# Designing a minibinder for a TF-B3 domain-containing protein

Our target is a TF-B3 domain-containing protein from Camelineae.

Target sequence: MVDTELYPDKPFDADSPWNILITLTPSDIGLSNMITFPKEIVENKMLPFLPDNFIGYLDFFDFDTEVVTTLTVKEDADGNFQFHGWSMVLQRKNYKTGDIIGFWSDAYNSRFNFQLLMIA

Starting binder: SLRLVISDPEARRIVEIVADFLKELGVSDDIYVRYPPPVQKGDKEIYWFALQSPDDNALFLVKGEVKKGKLVIEVQDLEGKTYVLRVR

Every structure and binding outcome here comes from computation rather than experiment.

## 1. Phe49Val and Gly80Asn

We modify the binder through Phe49Val and Gly80Asn, and its predicted affinity rises. Position 49 only grazes the target's Trp18, before and after. Asn80, however, rests against target Asp9 and forms a backbone hydrogen bond with Lys10, which may secure the binder's last strand. We cannot separate the substitutions, and both enter our working design.

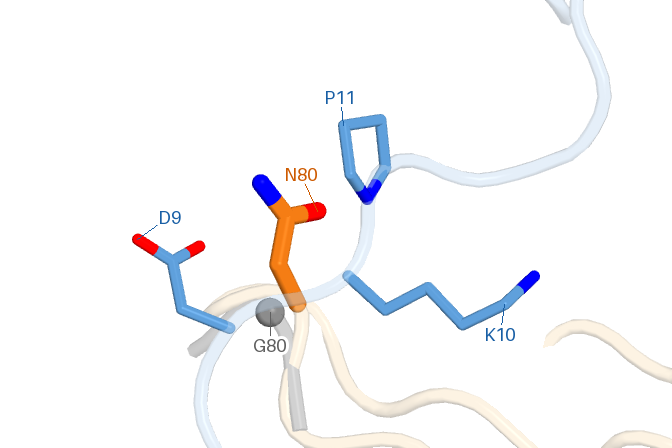
Gly80Asn beside target Asp9, Lys10 and Pro11, with the old side chain gray, the new one orange and target residues blue. These views use one predicted model apiece and draw its polar contacts as dashes; only those that persist from model to model count as bonds in the text.

## 2. Pro36Leu

We evaluate Pro36Leu, and the computed call is favorable. This loop proline touches the target's Pro17 and Trp18. Leucine keeps both and reaches Phe63 and Trp104, so it probably fills this aromatic patch more completely. Here a single substitution earns the credit, and we keep it.

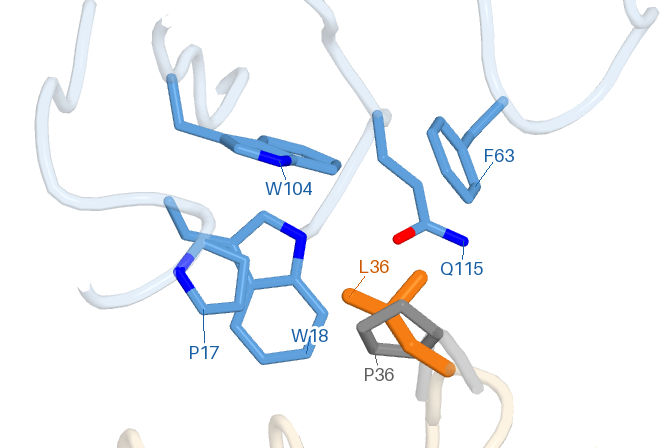
Pro36Leu with target Pro17, Trp18, Phe63, Trp104 and Gln115.

## 3. Leu78Val and Val84Phe

With Leu78Val and Val84Phe, the binder is predicted to bind less tightly. Val78 settles against target Leu21, and Phe84 adds contact with Lys10. But the backbone hydrogen bonds from position 84 to target Glu5 and from Asn80 to Lys10 disappear. Perhaps the bulky ring disturbs the strand pairing. The working design stands.

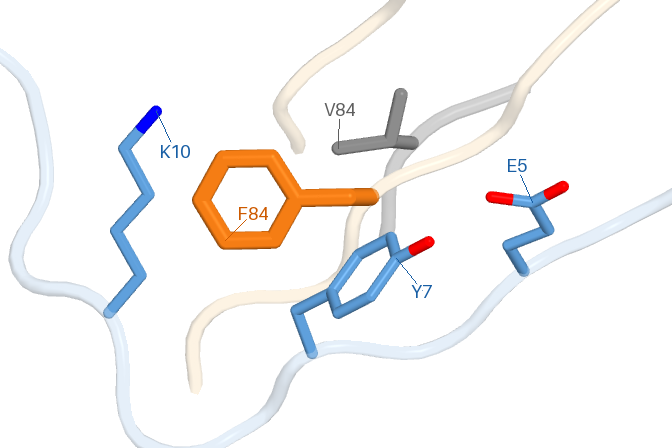
Val84Phe with target Glu5, Tyr7 and Lys10.

## 4. Arg34Glu and Arg86Ile

Next come Arg34Glu and Arg86Ile, and predicted affinity falls. The binder's Arg34, although near target Lys93, forms a salt bridge with Asp64 and a hydrogen bond to the Leu116 backbone. Glutamate bonds to Gln115 instead and puts negative charge near Asp64. Ile86 preserves the backbone bond to target Asp3, making position 34 the likelier cause. We keep neither.

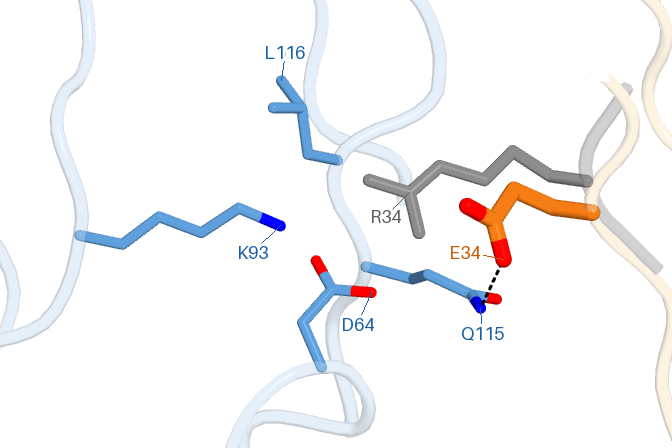
Arg34Glu with target Asp64, Lys93, Gln115 and Leu116.

## 5. Leu61Trp, Leu78Tyr and Asn80Asp

For Leu61Trp, Leu78Tyr and Asn80Asp, the computed call is strongly unfavorable. Trp61 extends beyond target Phe12 to Trp18, Leu21 and Leu117, and Tyr78 also meets Leu21. Yet the binder's Leu59 loses Ile100 and Leu117, suggesting crowding, while Asp80 drops the backbone bond to Lys10. We discard this mutant.

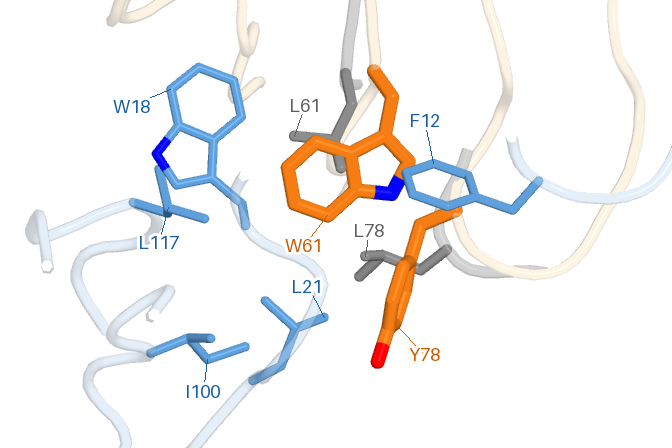
Leu61Trp and Leu78Tyr among target Phe12, Trp18, Leu21, Ile100 and Leu117.

## 6. Asn80Glu and Thr82Trp

With Asn80Glu and Thr82Trp, the modelled binder holds the target less tightly. Glu80 makes no lasting contact. Trp82 lies against target Pro11 and Phe12, but gives up threonine's hydrogen bonds to the Tyr7 and Lys10 backbones. The new nonpolar contact apparently cannot repay those losses, so we stay with the working design.

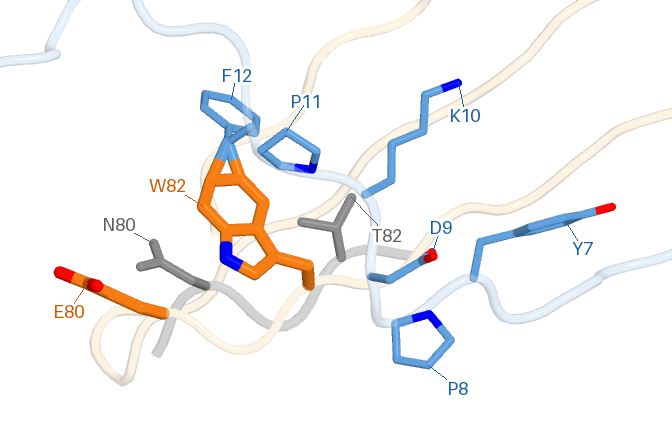
Thr82Trp and Asn80Glu along target Tyr7, Pro8, Asp9, Lys10, Pro11 and Phe12.

## 7. Phe21Gln

We change the binder through Phe21Gln alone, and predicted affinity drops. This helix phenylalanine leans on target Thr4, which glutamine only brushes. The binder's Gln76 and Asn80 also lose their hydrogen bonds to Lys10, so the ring may help position the wider interface. Phenylalanine stays.

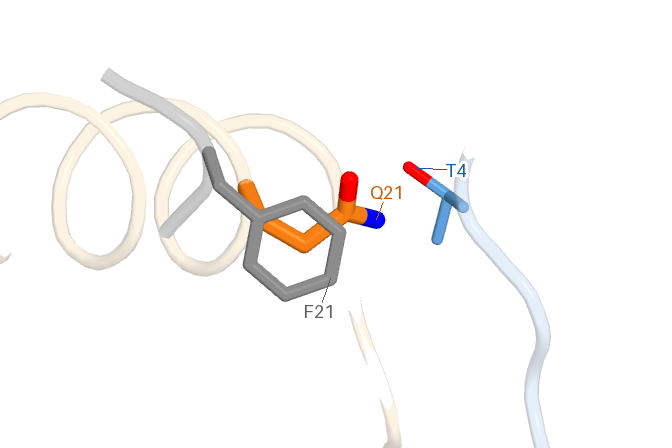
Phe21Gln beside target Thr4.

## 8. Arg34Ser, Gln76Leu and Leu85Tyr

We assess Arg34Ser, Gln76Leu and Leu85Tyr, and the prediction is strongly unfavorable. Short Ser34 loses arginine's bonds to target Asp64 and Leu116. Leu76 still touches Phe12, but its side chain cannot hydrogen-bond to Lys10. Tyr85 trades target Val2 for Thr4. Losing polar anchors at separate sites plausibly explains the decline, and we keep none of these.

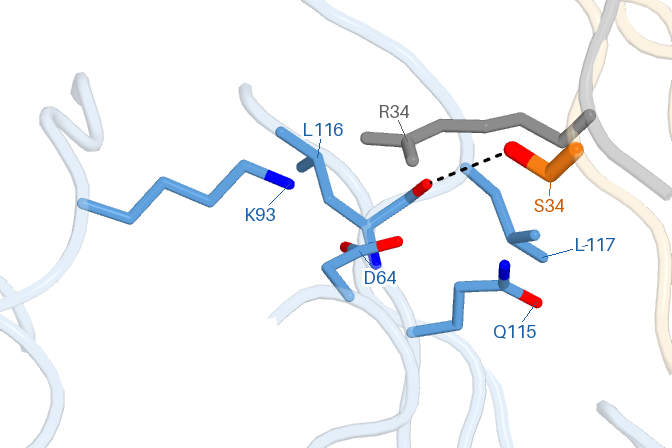
Arg34Ser with target Asp64, Lys93, Gln115, Leu116 and Leu117.

## 9. Phe21Ser, Leu36Ile and Thr82Trp

With Phe21Ser, Leu36Ile and Thr82Trp, we expect weaker binding. Ser21 lets go of target Thr4, and Ile36 loses Trp18. This time Trp82 retains the bonds to target Tyr7 and Lys10, so tryptophan need not break them. The binder's Gln76 and Asn80 do lose Lys10, just as with Phe21Gln. The working design is unchanged.

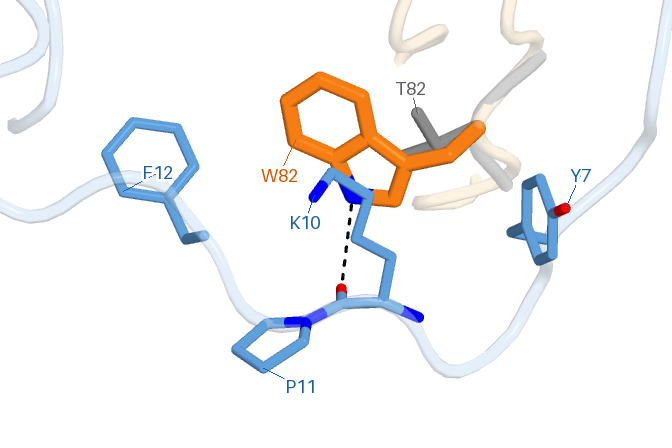
Thr82Trp with target Tyr7, Lys10, Pro11 and Phe12.

## 10. Tyr32Ile, Tyr35Ser and Lys68Gly

We now introduce Tyr32Ile, Tyr35Ser and Lys68Gly, and predicted affinity rises. None of these positions holds the target firmly, though Ser35 skims Gln115. Elsewhere, the binder's Arg34 gains a hydrogen bond to the Leu117 backbone and Leu61 meets Trp18, while Lys63 loses its salt bridge to Asp13. The benefit may come indirectly, through a reseated interface. All three go forward.

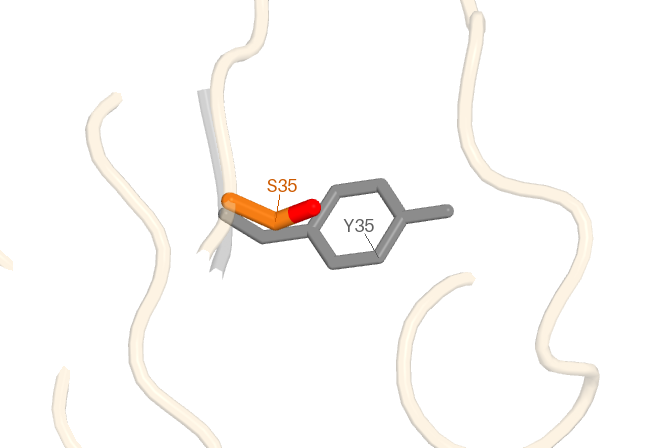
Tyr35Ser, with no target residue near enough to draw.

## 11. Leu36Pro and Asn80Gly

For Leu36Pro and Asn80Gly, which restore starting residues, the computed verdict is strongly unfavorable. Pro36 loses target Trp104. Gly80 bonds to the backbone of Asp9 instead of Lys10 and leaves Pro11. A salt bridge from binder Lys41 to target Asp15 appears but does not rescue the mutant. This fits our earlier results, and we retain leucine and asparagine.

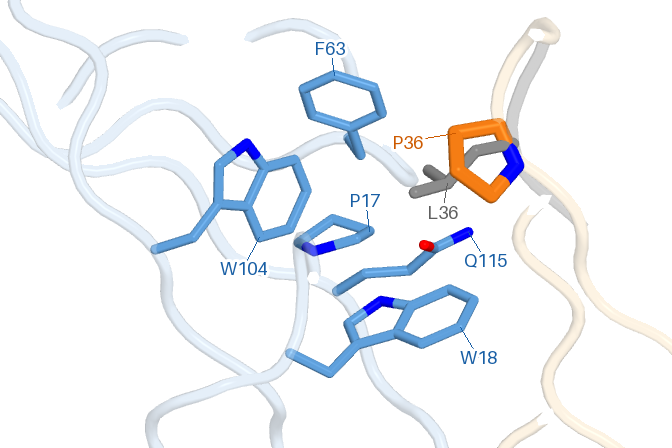
Leu36Pro with target Pro17, Trp18, Phe63, Trp104 and Gln115.

## 12. Arg34Val and Leu36Trp

With Arg34Val and Leu36Trp, the binder is predicted to bind far less tightly. Val34 touches target Trp18 and Gln115, but cannot replace arginine's hydrogen bonds to the Leu116 and Leu117 backbones. Trp36 loses Trp18, as does the binder's Leu61, perhaps because the larger ring fits poorly. We set both substitutions aside.

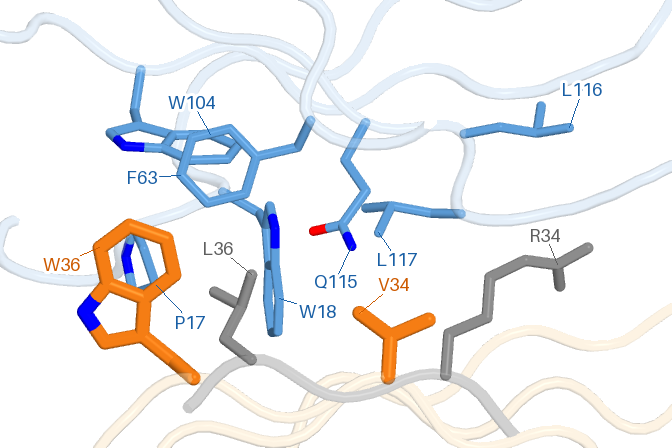
Leu36Trp and Arg34Val with target Pro17, Trp18, Phe63, Trp104, Gln115, Leu116 and Leu117.

## 13. Leu36Arg and Ala58Asp

We alter the binder through Leu36Arg and Ala58Asp, and predicted affinity falls sharply. Arg36 touches the same target residues as leucine, and position 58 still only grazes Met118, so contacts explain little. Placing charges beside nonpolar surfaces may be costly, since charged groups prefer water. Neither substitution stays.

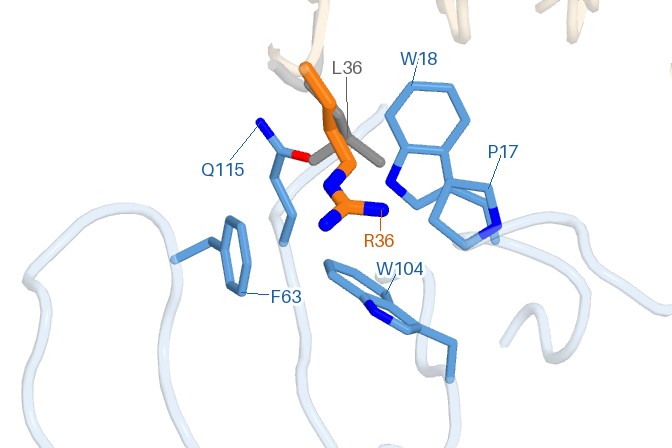
Leu36Arg with target Pro17, Trp18, Phe63, Trp104 and Gln115.

## 14. Glu45Thr and Pro54Ile

We evaluate Glu45Thr and Pro54Ile, and the computed call is favorable. Neither the strand position, 45, nor the loop position, 54, keeps contact with the target before or after. The contacts leave this gain unexplained. Both join the working design.

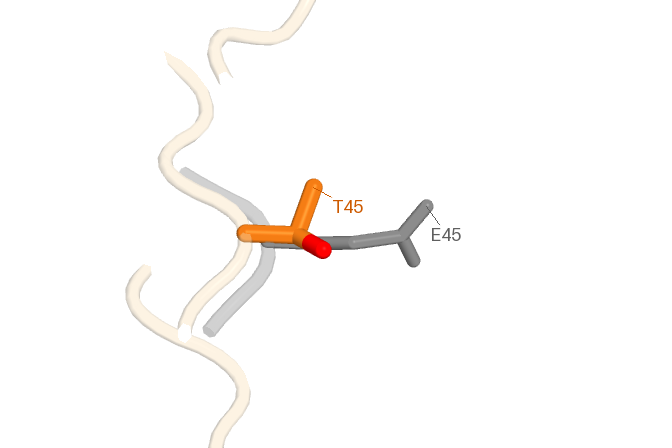
Glu45Thr, with no target residue within drawing range.

## 15. Val5Asn, Val15Ala and Phe60Tyr

With Val5Asn, Val15Ala and Phe60Tyr, the modelled binder holds the target more tightly. Again, none sits at the interface. The binder's Ile32 now meets target Ile119, however, so a subtle shift in the fold could be responsible. We carry all three forward.

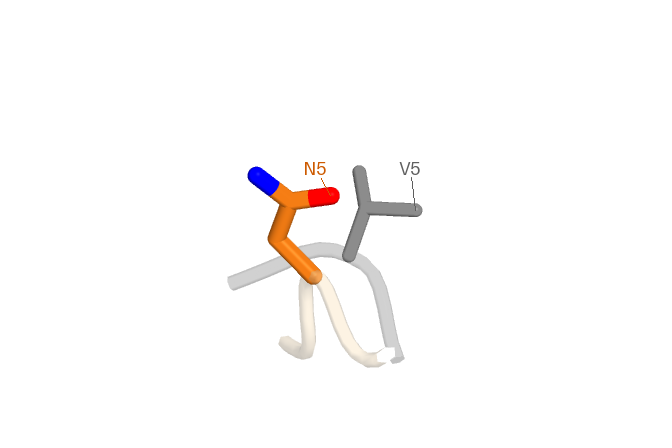
Val5Asn, with no target residue close enough to show.

## 16. Ile32Gly and Gln76Arg

We introduce Ile32Gly and Gln76Arg, and predicted affinity falls. Glycine has no side chain to reach target Ile119. Arg76 stays against Pro11 and Phe12 but loses the hydrogen bond to Lys10, and the binder's Arg34 loses its bond to Leu117. These losses seem to outweigh nonpolar contacts gained elsewhere, so we keep the working design.

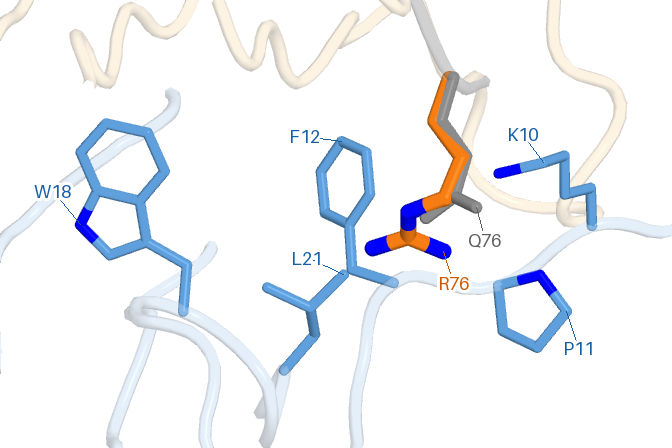
Gln76Arg with target Lys10, Pro11, Phe12, Trp18 and Leu21.

## What this target wants

Our best design is mutant 15, which accumulates the substitutions from mutants 1, 2, 10 and 14. It is predicted to bind far better than the starting binder, with a confidently modelled interface.

Final binder: SLRLNISDPEARRIAEIVADFLKELGVSDDIIVRSLPPVQKGDKTIYWVALQSIDDNALYLVKGEVKGGKLVIEVQDLENKTYVLRVR

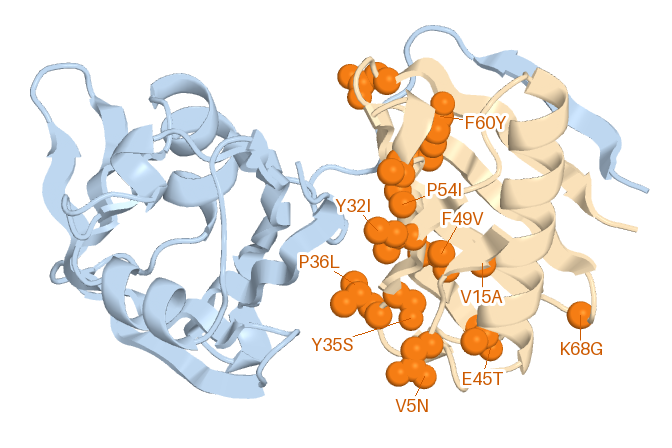
The final complex, with the target pale blue, the binder pale orange and side chains that differ from the start as orange spheres.

The predictions favor a binder strand that pairs with the target's N-terminal stretch. Binder Asn80, Thr82, Val84 and Arg86 make backbone hydrogen bonds with target Lys10, Tyr7, Glu5 and Asp3, respectively. Around that strand, they favor an aromatic Phe21 against target Thr4 and a polar Gln76 that bonds to the Lys10 backbone.

On the target's aromatic patch of Trp18, Phe63 and Trp104, they favor medium-sized, nonpolar leucine at binder position 36. Nearby, the binder's long Arg34 donates hydrogen bonds to the Leu116 and Leu117 backbones, while its Ile32, Trp48, Leu59 and Leu61 supply nonpolar contacts.

The predictions argue against polar replacements at binder position 21, proline at 36, and shorter or acidic residues at 34. Charge at 36 and large rings at 36, 61, 82 or 84 also appear only in mutants that fare worse, though always alongside other substitutions. The modelled target seems to reward a snug fit that preserves hydrogen bonds to its backbone more than it rewards added bulk.